# Fitting a nanobody to a RelE/ParE family toxin

A protein surface that mixes charged, polar and greasy groups poses a chemical problem: a binder must cover the greasy parts while compensating each polar group for the water it displaces. Our site is such a surface, on a type II toxin-antitoxin system RelE/ParE family toxin from Pseudomonadota.

Target: MIRSFGDAWTKRLFDDEVVKRFQGIARPAKRKLEGLNAAHRLNDLAVPPSNRLERLQGRLKDFHSIRVNGQWRIIFRWIEGEPHEVQLLDHHR

Starting nanobody: QVQLVESGGGLVQAGGSLRLSCTASGYSISFLAMAWYRQAPGKERELVAAILTKGVTYYADSVKGRFTISRDNTKNTVSLQMDSLKPEDTAVYYCNAIDIDEGTFEIRIFWGQGTQVTVSS

Structure prediction before any mutation:
């Protein structure tokens, strides 16, 4: 179950609010957030393989990511079997 | 190491049913996301169905309502019930498991040998 969000826009999207910056990807991003909310182990997030689950490097080394598409991804910390600081990010930012 | 052994494939007429079974050894599937994939000649391997560690399921759109994935953690087995089979379901079906060490993020992916399913019209 998602325990926290890293920004207000991602939380609003998860709560089914319209978020203008996420127009065009809201439905697939919401579906990925629902999958993250239902996960109990990291290997649950390796399915489907299009998630491309990975651990990030550098300043985000404590984060994991799953892809929404080629441009957008969701990053999160995995703490005690639950996702924290969940953020939907534009890969090009 | 996880070893996956598949059974239940075969030849069936369109509209018929088959039940695939995959038994794991060397590790408990209770900690694993389990899946069935299929690969038809000349096509890429594709996800058919998955069942997560706590029983959440996913299905490809082409099989929804016809296929049912299930797990039995006490028998260390995952199954795929395939009903209303179509010639388009003809493929080699593979059992898949993924194990991720949450401390080190080591990813290990396990595949069965594959079992042929052939659906004649």
């Amino acid at each position: 179950m998602i325990r926290s969000f890293g920004d207000a826009w991602t939380k609003r999207l998860f709560d089914d609010e319209v978020v203008k910056r996420f127009q065009g990807i809201a439905r697939p991003a919401k579906r990925k957030l629902e999958g993250l909310n239902a996960a109990h182990r990291l290997n649950d997030l390796a399915v489907p393989p299009s998630n491309r689950l990975e651990r990030l490097q550098g300043r985000l080394k404590d984060f994991h990511s799953i892809r929404v598409n080629g441009q957008w991804r969701i990053i999160f910390r995995w703490i005690e079997g639950e996702p924290h600081e969940v953020q939907l990010l534009d890969h090009h930012r | 190491q996880v070893q996956l052994v598949e059974s239940g494939g075969g030849l069936v007429q369109a509209g018929g049913s088959l039940r695939l079974s995959c038994t794991a050894s060397g590790y408990s599937i209770s900690f694993l996301a389990m899946a069935w994939y299929r690969q038809a000649p000349g096509k890429e391997r594709e996800l058919v169905a998955a069942i997560l560690t706590k029983g959440v399921t996913y299905y490809a759109d082409s099989v929804k309502g016809r296929f049912t994935i299930s797990r039995d953690n006490t028998k260390n087995t995952v199954s795929l019930q395939m009903d209303s089979l179509k010639p388009e379901d003809t493929a080699v079906y593979y059992c898949n498991a993924i194990d991720i060490d949450e401390g080190t993020f080591e990813i290990r992916i396990f595949w069965g040998q594959g079992t042929q399913v052939t659906v004649s019209s």

All structures here are computed rather than measured, and every outcome reflects a calculated assessment of the interface. Numbering is sequential along each chain, and CDR1 to CDR3 are the nanobody's binding loops. Each round modifies the parent sequence, the best design so far, which changes only when a variant improves on it.

## Round 1: Ile100Lys/Gly103Lys

In CDR3, Ile100 rests against target Leu42 and Asn43, while Gly103 grazes target Arg55. Replacing both with lysine yields a far looser predicted binder. No reliable pose emerges. Positive charge may be unwelcome here, but neither replacement can be blamed individually.

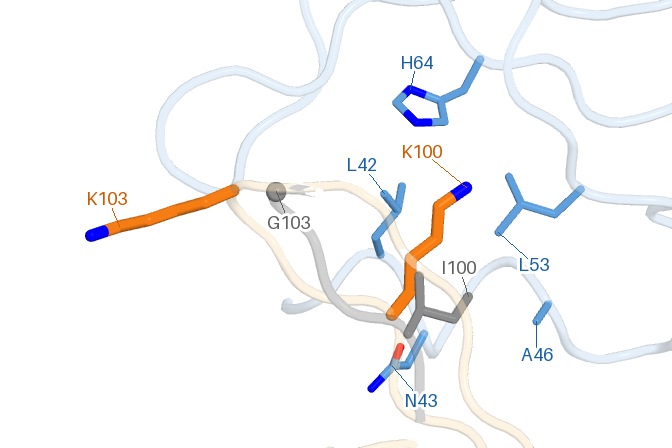
Ile100Lys/Gly103Lys near target Leu42, Asn43 and His64, with old side chains gray, new ones orange and target residues blue. In every panel, a dashed line is a polar contact in that particular model; the discussion ignores those that don't recur across predictions.

## Round 2: Ile98Arg

Ile98 in CDR3 touches target Asn43 and Ala46, with a backbone hydrogen bond to Asn43. Against the parent sequence, Ile98Arg is predicted to be weaker. Its placement is uncertain, though a long, charged side chain plausibly fits this spot poorly.

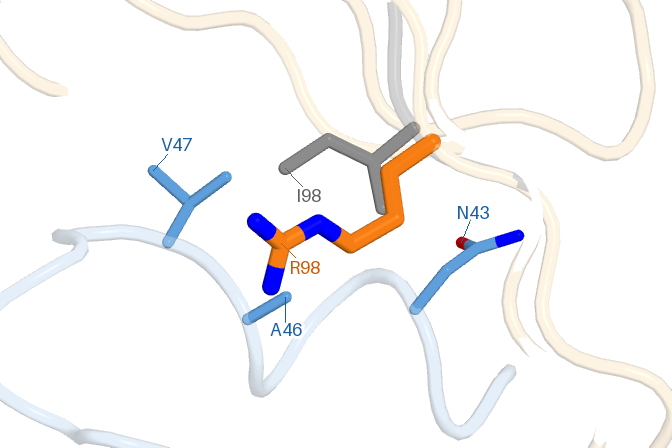
Ile98Arg beside target Asn43, Ala46 and Val47.

## Round 3: Lys54Arg

Lys54 in CDR2 leans on target His40. The binder bearing Lys54Arg is expected to stick about as well as the parent sequence, so lysine stays. Arginine adds a hydrogen bond to His40, which may merely substitute for one with water.

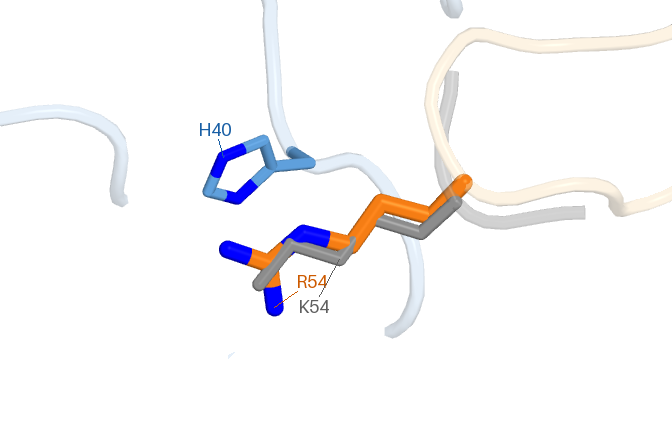
Lys54Arg beside target His40.

## Round 4: Thr53Ser/Lys54Leu

In CDR2, Thr53 nestles against target Arg41 and Asp44 and hydrogen-bonds to Asp44, while Lys54 meets target His40. Basically, Thr53Ser/Lys54Leu pushes predicted binding downward. Serine keeps the hydrogen bonds but loses the packing, and leucine still touches His40. Threonine's methyl group may matter, although this pair cannot isolate it.

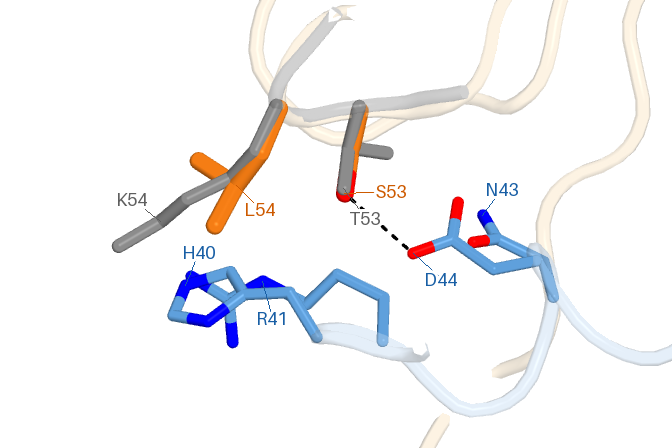
Thr53Ser/Lys54Leu near target His40, Arg41 and Asp44.

## Round 5: Glu102Leu

Glu102 in CDR3 lies against target Leu42 and Trp78, hydrogen-bonding to the Leu42 backbone and to Trp78. Glu102Leu yields a much looser binder in the model, with no dependable pose. The likely reason is that leucine's side chain cannot accept hydrogen bonds.

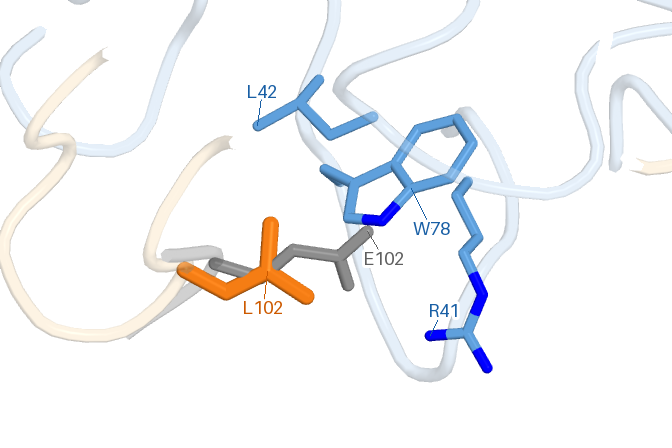
Glu102Leu near target Arg41, Leu42 and Trp78.

## Round 6: Leu32Ile/Glu102Tyr

Leu32 in CDR1 brushes target Asn43, while Glu102 holds target Leu42 and Trp78. Compared with the parent sequence, Leu32Ile/Glu102Tyr is computed to be far weaker. The pose is unresolved. Losing glutamate is the natural suspect after round 5, but isoleucine could contribute.

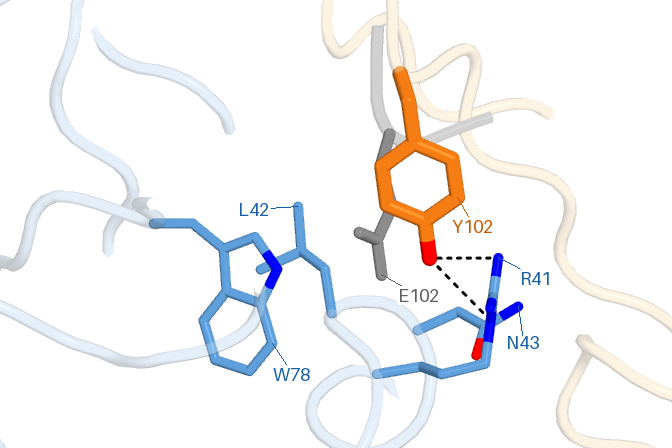
Glu102Tyr near target Arg41, Leu42, Asn43 and Trp78.

## Round 7: Phe105Tyr

Phe105 in CDR3 sits among target Leu42, Leu53, Glu54, Arg55 and His64. With Phe105Tyr, the binder is predicted to stick about equally well, and phenylalanine stays. Tyrosine retains Leu42, Arg55 and His64 but loses Leu53 and Glu54, suggesting that the shared ring supplies what matters.

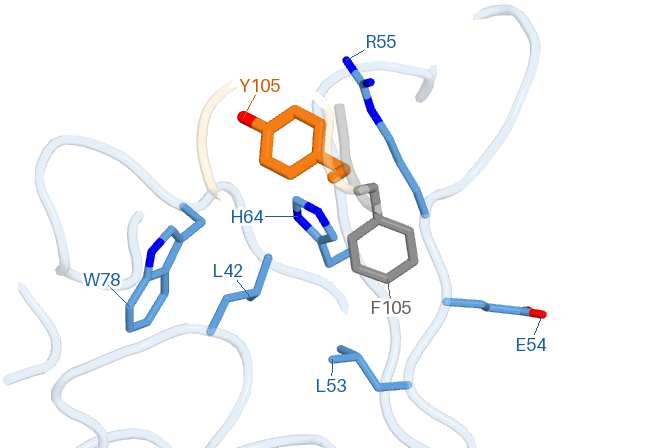
Phe105Tyr among target Leu42, Leu53, Arg55 and His64.

## Round 8: Ala33Gln

Ala33 in CDR1 lightly touches target Asn43, Asp44 and Val47. Ala33Gln pushes modelled binding sharply downward. The binder cannot be placed reliably, perhaps because glutamine needs more room than this position offers.

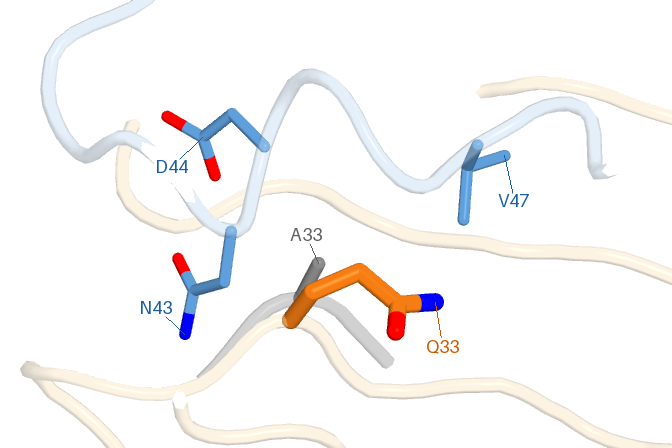
Ala33Gln facing target Asn43, Asp44 and Val47.

## Round 9: Phe105Leu

The Phe105 ring spans the target patch formed by Leu42, Leu53, Glu54, Arg55 and His64. Phe105Leu yields a far looser predicted binder. There is no trustworthy pose, but the contrast with tyrosine suggests that greasiness cannot stand in for a broad, flat ring.

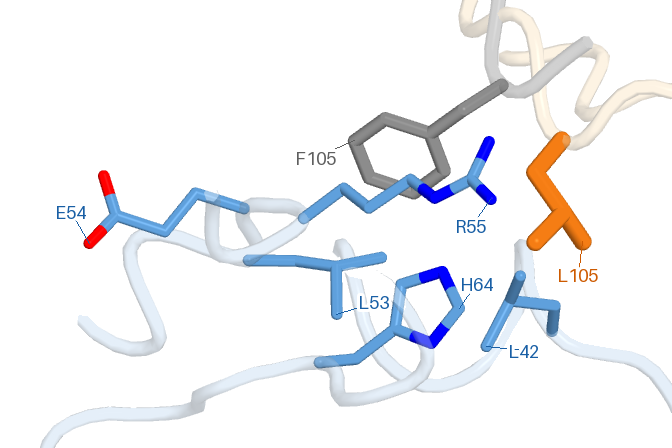
Phe105Leu among target Leu42, Leu53, Arg55 and His64.

## Round 10: Phe31Ser

Phe31 in CDR1 rests on target Arg41 and makes backbone hydrogen bonds to Arg41 and Asn43. Phe31Ser is predicted to be roughly equivalent to the parent sequence and is not kept. Only the bond to Asn43 remains, so this ring seems dispensable.

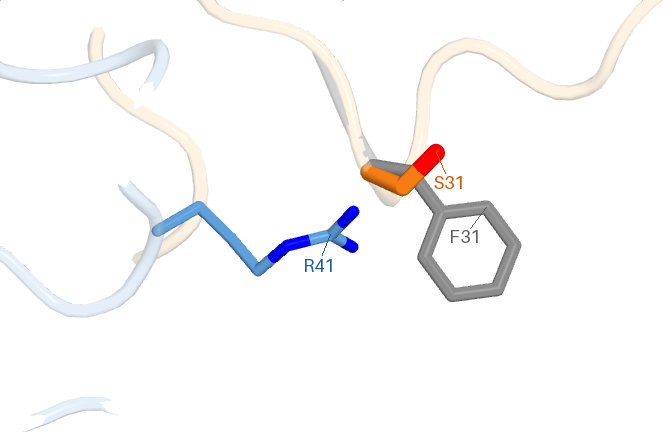
Phe31Ser beside target Arg41.

## Round 11: Leu32Gln

Leu32 in CDR1 makes only glancing contact with target Asn43. The binder bearing Leu32Gln is predicted to stick far better and becomes the parent sequence.

Glutamine hydrogen-bonds to Asn43. The binder also gains a backbone bond from Ala33 to Asn43, loses the one from Ile98, and forms a salt bridge from Glu102 to target Arg41. An amide both donates and accepts hydrogen bonds, which probably makes it a good partner for asparagine.

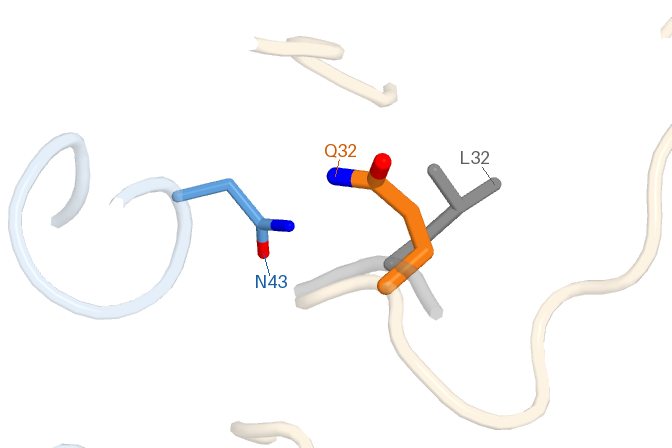
Leu32Gln beside target Asn43.

## Round 12: Gln32Lys

The new Gln32 hydrogen-bonds to target Asn43. Gln32Lys drives predicted binding steeply downward. Lysine scarcely contacts Asn43, although the Ile98 backbone bond returns. Polarity alone appears insufficient without the amide's geometry.

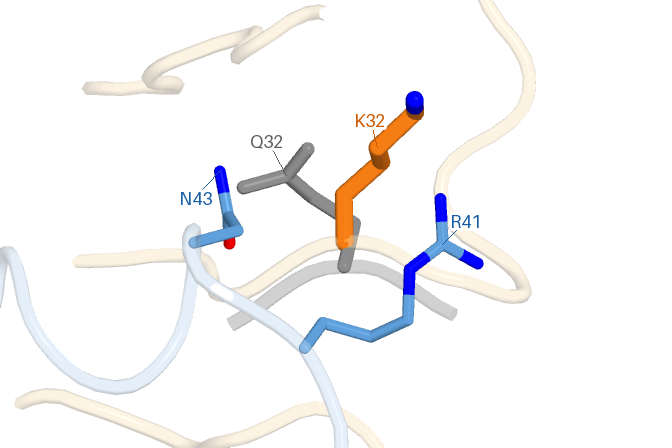
Gln32Lys near target Arg41 and Asn43.

## Round 13: Ser30Arg/Gly103Pro

Ser30 in CDR1 has no consistent target contact, and Gly103 in CDR3 skims target Arg55. Ser30Arg/Gly103Pro yields a tighter predicted binder, and both replacements carry forward. The contacts are essentially unchanged and do not explain the gain. Proline might stiffen the loop, but neither replacement is tested alone.

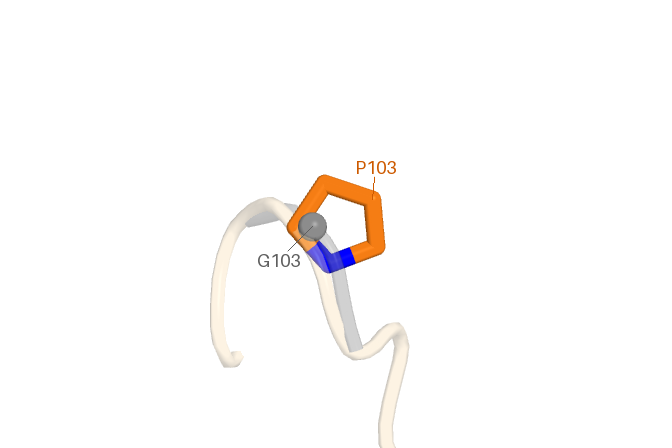
Gly103Pro, with no target residue close enough to draw.

## Round 14: Ala33Thr

Ala33 in CDR1 now makes a backbone hydrogen bond to target Asn43. Relative to the parent sequence, Ala33Thr is computed to be weaker. Yet threonine hydrogen-bonds to target Asn43 and Asp44 and presses against both and Val47. As with glutamine, crowding may be the cost: extra contacts do not guarantee a better fit.

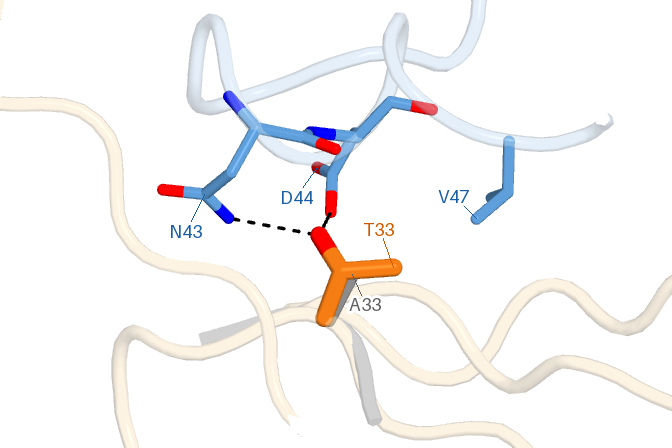
Ala33Thr facing target Asn43, Asp44 and Val47.

## Round 15: Leu52Met

Leu52 in CDR2 lies against target Asp44. The binder bearing Leu52Met is expected to stick better and becomes the parent sequence.

Methionine keeps Asp44 and reaches target Ala38 and Ala39, probably because its flexible, unbranched chain extends onto these small nonpolar residues. Elsewhere, binder Leu47 gains contact with target Pro49, and binder Tyr58 with target Val47 and Pro48.

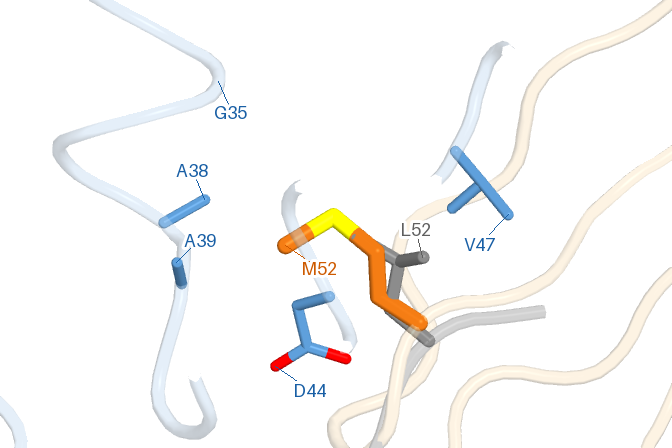
Leu52Met near target Ala38, Ala39 and Asp44.

## Round 16: Phe105Ile

Phe105 in CDR3 still contacts target Leu42, Leu53, Glu54, Arg55 and His64. Basically, Phe105Ile pushes predicted binding far downward. Isoleucine keeps only Arg55 and His64, while binder Met52 loses target Ala39 and binder Tyr58 loses target Val47. Again, a branched side chain seems unable to replace the ring.

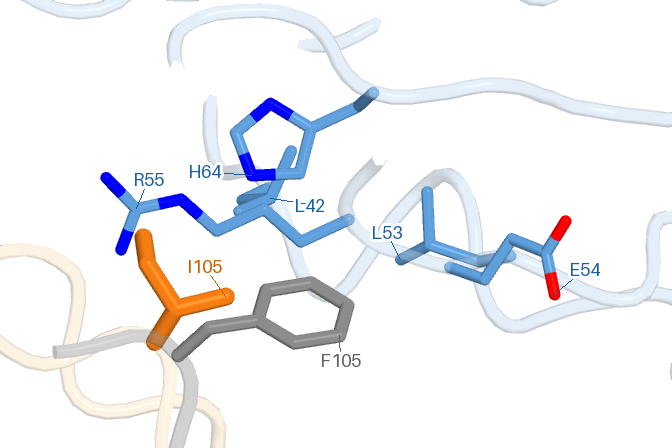
Phe105Ile among target Leu42, Leu53, Arg55 and His64.

## Round 17: Ala50Tyr/Thr104Asp

Ala50 in CDR2 touches target Val47, and Thr104 in CDR3 grazes target Arg55. Ala50Tyr/Thr104Asp yields a much looser modelled binder.

Tyrosine contacts target Val47 and Pro48, while aspartate finds no lasting partner. Binder Met52 trades target Ala39 for Gly35 and binder Val56 meets target Ala38, but binder Leu47 and Tyr58 lose some packing. Tyrosine's bulk may shift the interface, though aspartate could share the blame.

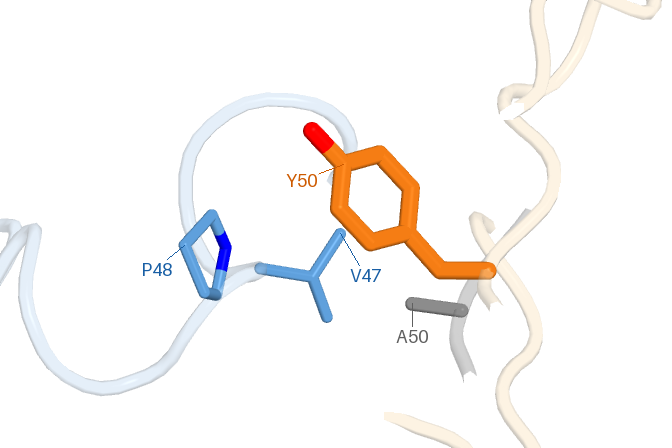
Ala50Tyr beside target Val47 and Pro48.

## Round 18: Met52Asp

Met52 in CDR2 covers target Ala38, Ala39 and Asp44. Against the parent sequence, Met52Asp is predicted to be far weaker, with no reliable pose. A short carboxylate would probably cover the alanines poorly and repel Asp44.

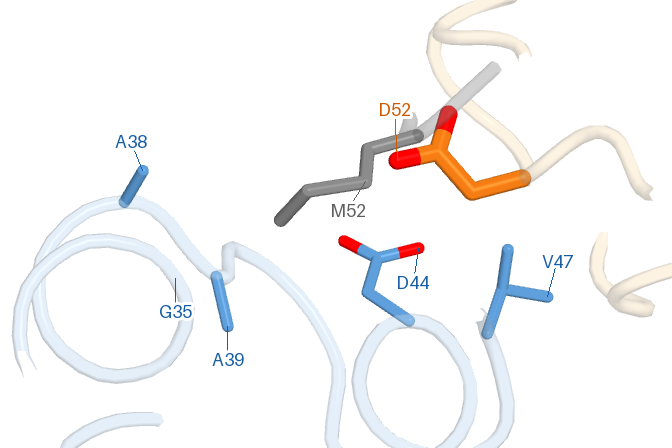
Met52Asp near target Ala38, Ala39 and Asp44.

## The resulting design

The best design comes from round 15 and carries Ser30Arg/Leu32Gln/Leu52Met/Gly103Pro. It is predicted to bind far better than the start, with a confidently modelled interface.

Final nanobody: QVQLVESGGGLVQAGGSLRLSCTASGYSIRFQAMAWYRQAPGKERELVAAIMTKGVTYYADSVKGRFTISRDNTKNTVSLQMDSLKPEDTAVYYCNAIDIDEPTFEIRIFWGQGTQVTVSS

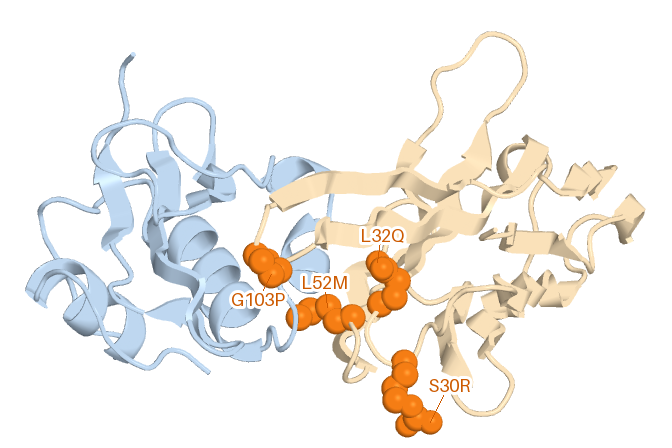
The final complex, with the target pale blue, the binder pale orange and side chains that differ from the start as orange spheres.

## What this target wants

The predictions favor closely matched polar groups around target Leu42, Asn43 and Asp44. On the binder, that means glutamine at 32 for Asn43, threonine at 53 for Asp44, and glutamate at 102 for the Leu42 backbone and Trp78. A small alanine at 33 appears to leave the necessary room.

Around this center, they favor an aromatic ring at binder position 105 and methionine at 52, while binder Tyr37, Leu47, Ala50 and Tyr58 cover the target stretch from Val47 to Pro49. Binder Arg30 and Pro103 are supported only as a pair, and positions 31 and 54 show some tolerance.

The predictions disfavor larger residues at 33, lysine at 32, aspartate at 52, arginine at 98, loss of glutamate at 102, and leucine or isoleucine at 105. Lysines at 100 and 103, and tyrosine at 50 with aspartate at 104, are also combinations to avoid, although their individual effects remain unknown.